The target was a DUF3343 domain-containing protein from Myxococcia, possibly a single domain of it.

Target sequence: MSSCDAETPYGVVLFRSVQAALAAEKILAGEKIAHKLIAVPRHISSNCGFCLRIQWADREAVERLLPAEKLGVEGIVPL

Starting nanobody (VHH), numbered sequentially along the chain: EVQLVESGGGLVQAGGSLRLSCVASGITIEDDAMAWYRQPPGNERDWVATILGDVIEYADSVKGRFTVSRDNAKNTLYLQMNSLEPEDTATYYCWDFDNYIWGQGTLVTVSS

Computed backbone of the complex, before any changes:
């Protein structure tokens, strides 16, 4: 079932390194974007053991705030 | 009422060891992402290490010398610092990513 209910689903932002994840966390906190630092779920492949869980509805804002080439963002995937 | 309190800092000679403690009150830190940061005199706070569950990551400058652990029964986070260098001189802070709270810091001075 595709998640058409934007209020419910989460996404995770994946990072190349811990430093990238921590830098991004600081940015999202400063911008008041709801987020949580979590361990990467085991069904998701990542180069870093930590990721940021966000509201899926916020993904476009997060992409704008976290330019991939500057912050080592590997992608945002639905959780 | 909610606070993190660091302790265990002090003066130590290069090559020495210290263990820092961060005791949480008013919150339970067992399931939280927790970190150690340090602020050298006259500089910004630098990341040292982060722990969440079984995942622990360290800054390159401290890998192999520092170890993070926790005792959930005591609601306490630890930082074991070995092979200390003068460049490790800083005020050390613990941070809770889930509650957005800093401790007050504990000063570590490493003399040459």
């Amino acid at each position: 079932m595709s998640s058409c209910d934007a209020e419910t689903p989460y996404g995770v932002v994946l990072f190349r390194s811990v430093q990238a994840a921590l830098a991004a966390e600081k940015i999202l906190a400063g911008e008041k974007i709801a987020h949580k630092l979590i361990a990467v779920p085991r069904h998701i492949s990542s180069n870093c053991g930590f990721c940021l869980r966000i509201q899926w509805a916020d993904r476009e804002a997060v992409e704008r705030l976290l330019p991939a080439e500057k912050l080592g963002v590997e992608g945002i995937v639905p959780l | 009422e909610v606070q993190l309190v660091e302790s265990g800092g002090g003066l130590v000679q290069a090559g020495g060891s210290l263990r820092l403690s961060c005791v949480a009150s008013g919150i339970t830190i067992e399931d939280d992402a927790m970190a150690w940061y340090r602020q050298p005199p006259g500089n910004e706070r630098d990341w040292v290490a982060t722990i969440l569950g079984d995942v622990i990551e360290y800054a390159d400058s401290v890998k192999g010398r520092f170890t993070v652990s926790r005792d959930n029964a005591k609601n306490t986070l630890y930082l074991q610092m070995n092979s200390l260098e003068p460049e490790d001189t800083a005020t050390y802070y613990c941070w809770d990513f889930d509650n957005y709270i800093w401790g007050q810091g504990t000063l570590v001075t490493v003399s040459s």

All structures and outcomes described here came from computation, and none was measured experimentally.

The first candidate carried Glu57Gln in the binder's CDR2, where the glutamate lay against target Val18 and Phe50. Predicted affinity fell relative to the starting design. The glutamine kept the same neighbours, so the contacts did not explain the drop, though the lost negative charge may have mattered.

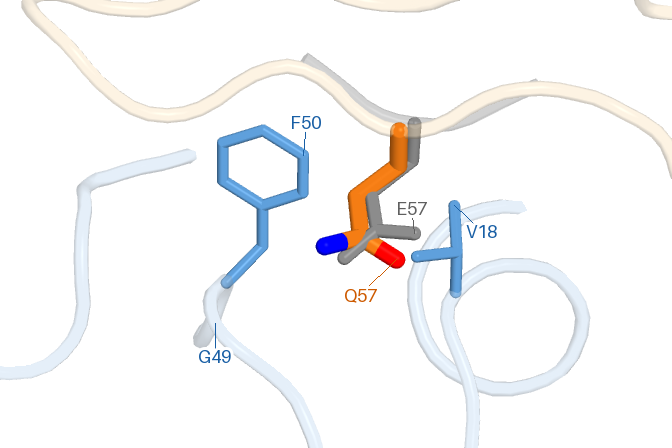
Glu57Gln near target Val18, Gly49 and Phe50, with the old side chain in gray, the new one in orange and target residues in blue. Only one of the repeated predictions is pictured each time, with dashes for its possible hydrogen bonds; only those that persist from model to model count as bonds in the text.

Ala33Ile+Thr50Val+Leu52Val+Phe97Gln altered all three CDRs. On the target, Ala33 had touched Leu37, Thr50 had met Phe50, Leu52 had covered Ile38 and Phe50, and Phe97 had rested on Leu22, Glu25 and Leu37. The combination was a heavy loser for predicted binding. No reliable complex emerged, and although this mostly nonpolar interface may have been reshaped too much, no single swap could be blamed.

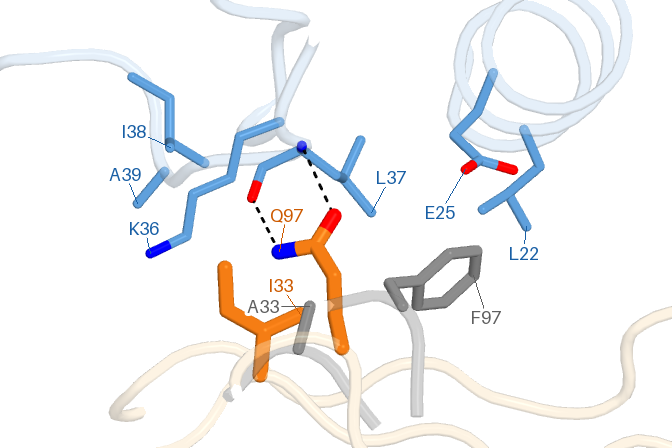
Phe97Gln and Ala33Ile with target Leu22, Glu25 and Lys36 through Ala39.

Asp98Leu replaced a CDR3 aspartate that grazed target Lys36. The predicted binding outlook was negative. The leucine found no lasting partner, and binder Tyr100 lost its contact with target Ala29. Removing an acid near the lysine may have cost some electrostatic attraction.

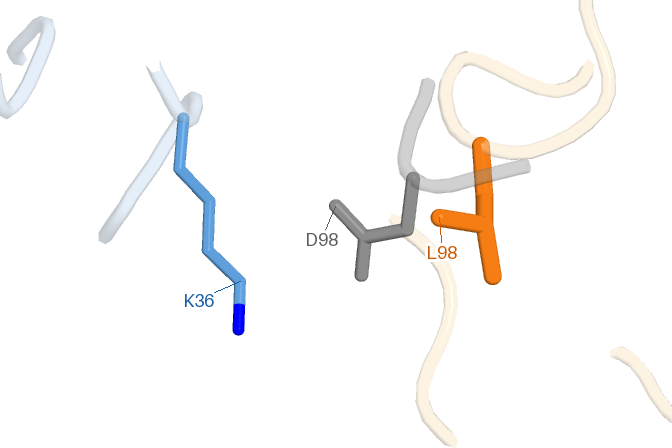
Asp98Leu beside target Lys36.

Thr50Arg changed the CDR2 threonine that lay against the ring of target Phe50. Computed binding strength was far below that of the best design so far, which was still the starting sequence. The variant could not be placed with confidence, probably because a long, charged side chain suited this nonpolar site poorly.

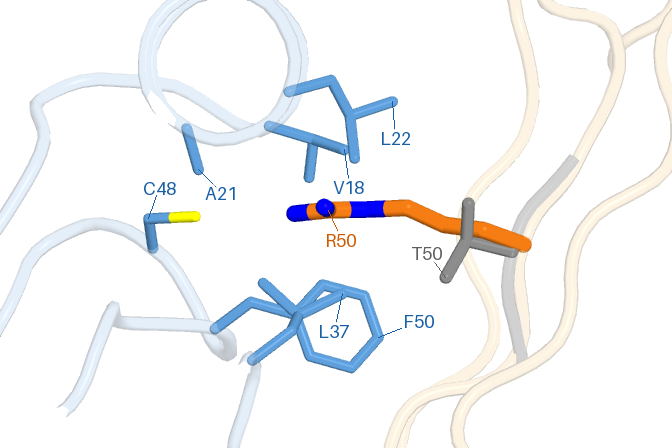
Thr50Arg, laid onto the earlier design's pose, among target Val18, Ala21, Leu22, Leu37, Cys48 and Phe50.

Phe97Trp enlarged the CDR3 ring that rested on target Leu22, Glu25 and Leu37. In short, the prediction was worse binding. The tryptophan kept those partners and binder Leu52 reached target Ala39, but binder Tyr100 came away from target Ala29. The bulkier ring may have nudged CDR3 out of position.

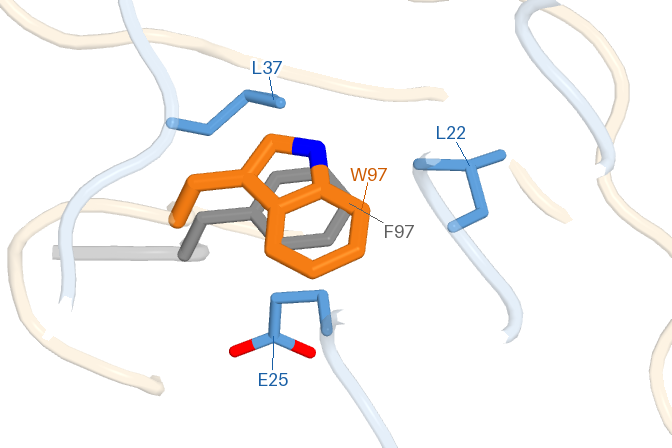
Phe97Trp with target Leu22, Glu25 and Leu37.

The next candidate was Leu52Arg+Phe97Tyr+Asp98Thr+Tyr100Glu. Leu52 and Phe97 had packed against the target's nonpolar surface, Asp98 had brushed its Lys36, and Tyr100 had hydrogen-bonded to its Glu25 and His35 while touching Ala29. Predicted affinity diminished sharply. No dependable pose was found. An arginine among nonpolar residues and an acid near target Glu25 were both plausible causes, but neither was tested alone.

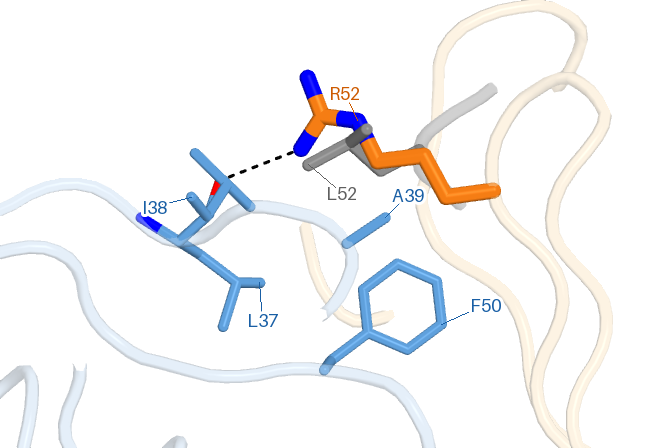
Leu52Arg with target Leu37, Ile38, Ala39 and Phe50.

Tyr100Leu took on its own the CDR3 tyrosine that bonded to target Glu25 and His35 and leaned on Ala29. The swap ranked as a loser for predicted binding. Leucine, whose side chain cannot form hydrogen bonds, only skimmed Glu25. Losing the tyrosine's contacts with nothing in return probably accounted for the decline.

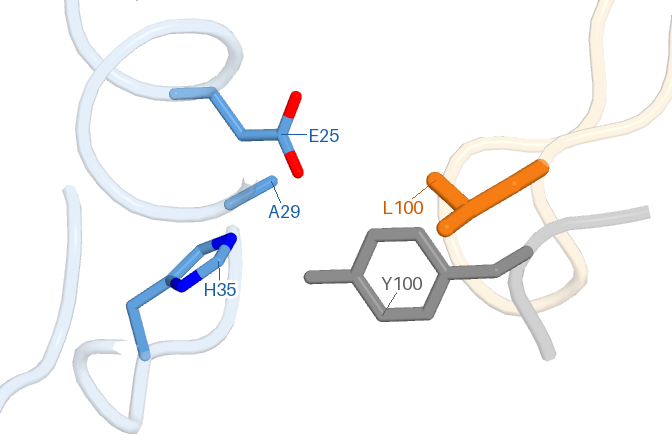
Tyr100Leu near target Glu25, Ala29 and His35.

Ile56Thr changed a CDR2 residue that had no persistent contact with the target. The computed binding outlook was neutral, and the swap was not kept. The threonine also stayed clear of the target, which likely explained the tolerance.

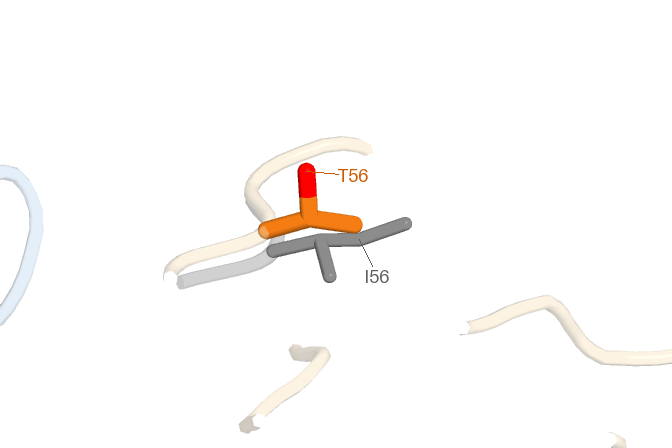
Ile56Thr, with no target residue close enough to be drawn.

Thr28Ile+Asp32His+Gly53Glu+Ile56Ala covered CDR1 and CDR2 positions that all lacked steady contact with the target. Predicted binding strength was about level with the starting design, which remained the best design so far. Glu53 just reached target Ala39 and binder Leu52 picked up target Leu37, while the other new residues stayed out of contact. These positions seemed too peripheral to matter much.

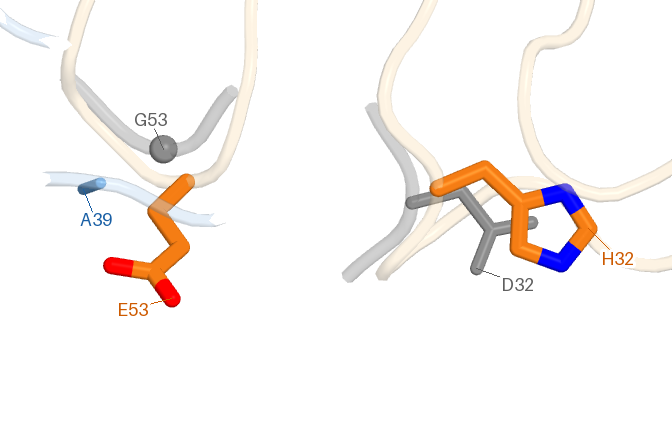
Gly53Glu and Asp32His, shown with target Ala39.

Thr50Ile returned to the binder threonine facing target Phe50. The prediction was better binding, and this candidate became the best design so far. The isoleucine kept Phe50 and added Leu22 on the target's helix, although binder Phe97 lost touch with target Glu25. A somewhat larger, wholly nonpolar side chain probably filled the space between Leu22 and Phe50 without the burden of arginine's charge.

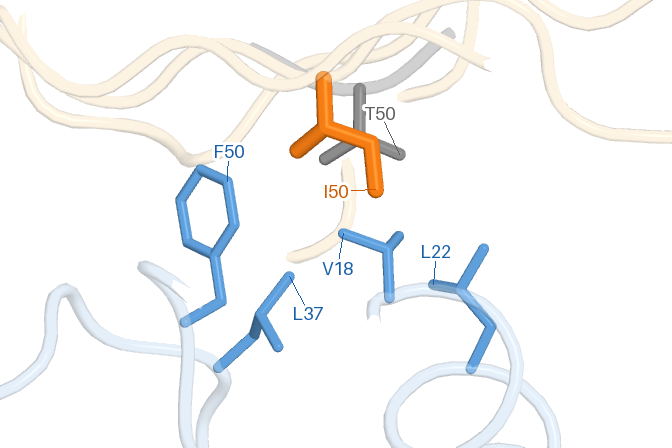
Thr50Ile among target Val18, Leu22, Leu37 and Phe50.

Glu57Leu was made on the Thr50Ile design, in which Glu57 lay against target Val18 and Phe50 and also hydrogen-bonded to the backbone of Gly49. Predicted affinity dropped far below that of the best design so far. The leucine preserved the packing but could not make the bond. Since glutamine had also fallen short earlier, the site appeared to favor the carboxylate itself.

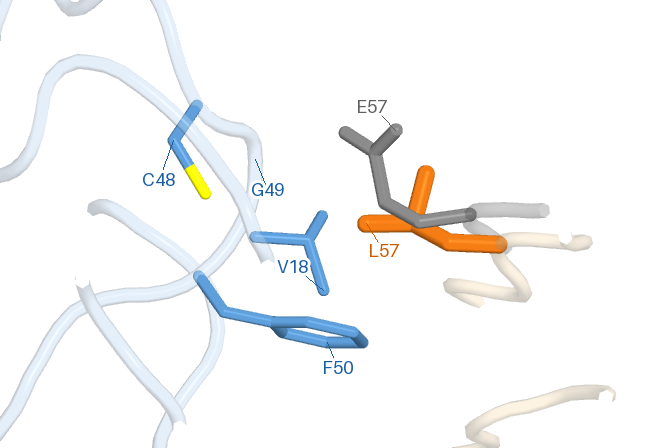
Glu57Leu with target Val18, Cys48, Gly49 and Phe50.

Ala33Tyr replaced a small CDR1 residue that now made only glancing contact with target Leu37. It was a severe loser for modelled binding. No trustworthy pose resulted, suggesting too little room for a large ring against the target's strand.

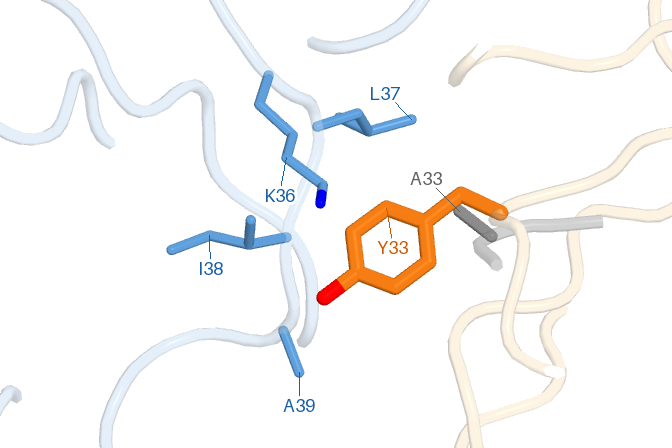
Ala33Tyr beside target Lys36, Leu37, Ile38 and Ala39.

Leu52Ile moved the branch point of a CDR2 side chain that then covered target Ile38, Ala39 and Phe50. The predicted binding outlook was positive, and the swap was carried forward with Thr50Ile. The isoleucine held Ile38 and Phe50 and traded Ala39 for Leu37. With size and hydrophobicity essentially unchanged, a better shape match to the strand was the likely reason.

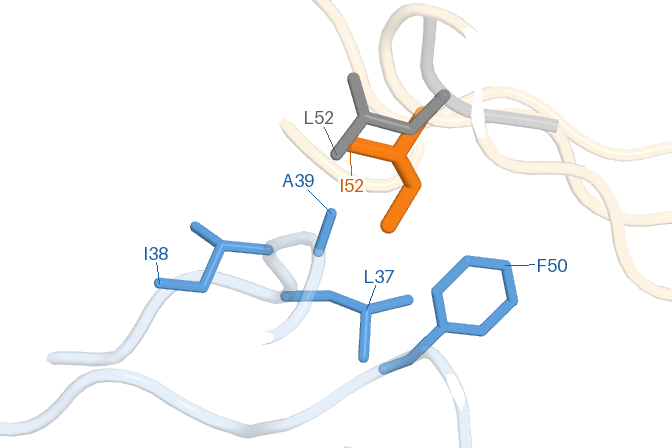
Leu52Ile with target Leu37, Ile38, Ala39 and Phe50.

Ile52Phe+Glu57Gly+Asp98Gln+Tyr100Ser followed. Ile52 had packed against target Leu37, Ile38 and Phe50, Glu57 had bonded to the target's Gly49 backbone, Asp98 had by now formed a salt bridge with target Lys36, and Tyr100 had bonded to target Glu25 and His35. Expected binding strength was much lower than for the best design so far. The complex could not be modelled reliably. Several polar anchors had been changed along with a central packing residue, so their effects could not be separated.

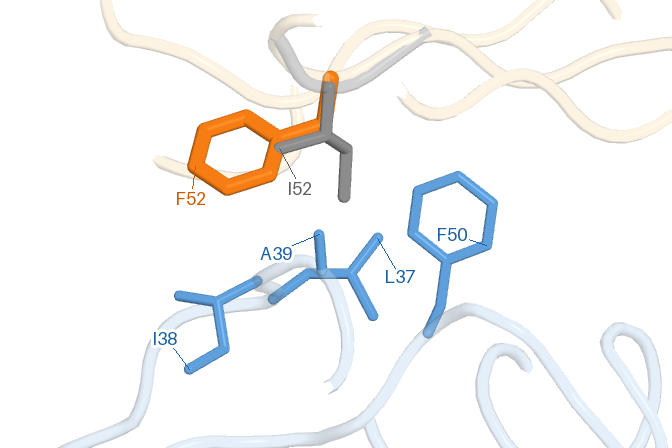
Ile52Phe with target Leu37, Ile38, Ala39 and Phe50.

In Asp31Glu+Ile52Met+Glu57Trp+Phe97Tyr, the outgoing Asp31 of CDR1 had grazed target Lys36, Ile52 and Glu57 had made the contacts just described, and Phe97 had rested on target Leu22 and Leu37. The forecast was far worse binding. Glu31 and Met52 kept their predecessors' partners, and Tyr97 added target Glu25. Trp57 lay against target Gly49 and Phe50 but lost Val18 and the backbone bond. That loss fitted the other results at position 57, although this candidate did not isolate it.

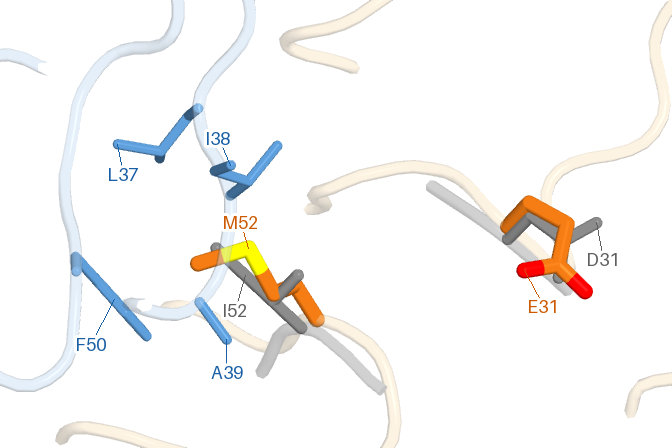
Ile52Met and Asp31Glu, shown with target Leu37, Ile38, Ala39 and Phe50.

Thr28Ile+Ala59Phe+Phe97His+Tyr100Lys combined two positions lacking steady target contact with two in CDR3. Phe97 had rested on target Leu22 and Leu37, and Tyr100 had bonded to target Glu25 and His35 and touched Ala29. Predicted affinity improved over the best design so far, and all four swaps were kept. His97 hydrogen-bonded to target Glu25 and packed against it and Leu37, while Lys100 only brushed Glu25, and Ile28 and Phe59 stayed off the target. Binder Ile52 gained target Ala39 and binder Val55 gained target Gly49, but the Asp98 salt bridge disappeared. Histidine may have taken over the tyrosine's role at Glu25, with lysine adding a favorable charge nearby, which would explain the contrast with Tyr100Leu. No swap could be credited individually.

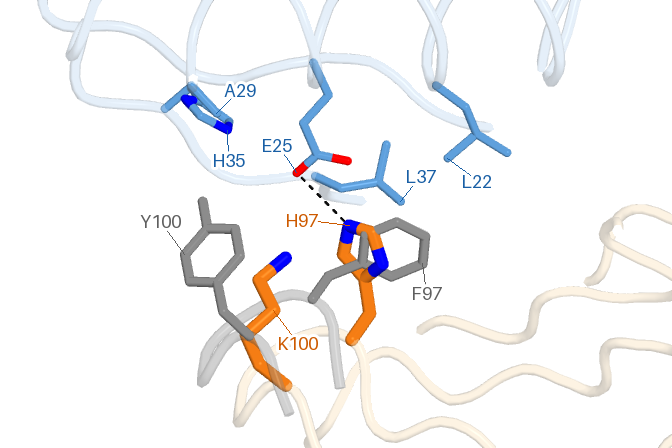
Phe97His and Tyr100Lys with target Leu22, Glu25, Ala29, His35 and Leu37.

The best design overall carried Thr28Ile+Thr50Ile+Leu52Ile+Ala59Phe+Phe97His+Tyr100Lys. It had a confidently modelled interface and was predicted to bind far better than the starting nanobody.

Final sequence: EVQLVESGGGLVQAGGSLRLSCVASGIIIEDDAMAWYRQPPGNERDWVAIIIGDVIEYFDSVKGRFTVSRDNAKNTLYLQMNSLEPEDTATYYCWDHDNKIWGQGTLVTVSS

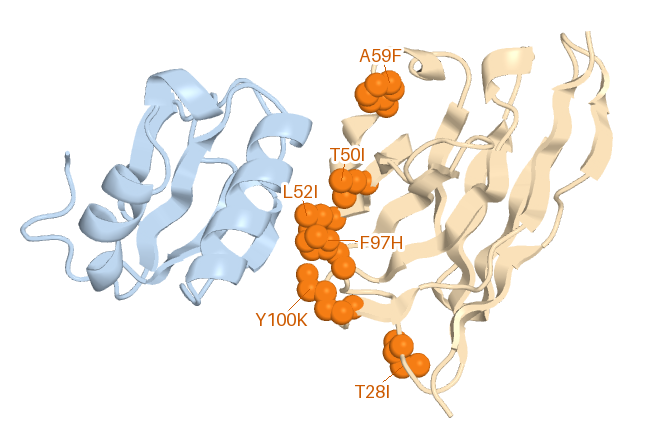
The whole final complex, with the target in pale blue, the binder in pale orange and the side chains that differ from the start as orange spheres.

The predictions favored a binder that covered the target's nonpolar patch, formed by helix residues Val18 and Leu22 and strand residues Leu37, Ile38, Ala39 and Phe50, with closely fitting hydrophobic side chains. Isoleucine at binder positions 50 and 52 had the clearest support, since each improved predicted binding alone. Framework Trp47 and CDR2 Val55 completed this surface but were never varied.

At the edges, the predictions favored glutamate at binder position 57, bonded to the target's Gly49 backbone, and a hydrogen-bonding partner for target Glu25, supplied first by Tyr100 and later by His97. They argued against arginine at binder position 50, a large residue at 33, tryptophan at 97, leucine at 98 or 100, and any of the tested replacements for Glu57. Binder positions 28, 32, 53 and 56 tolerated the swaps tried with little predicted effect.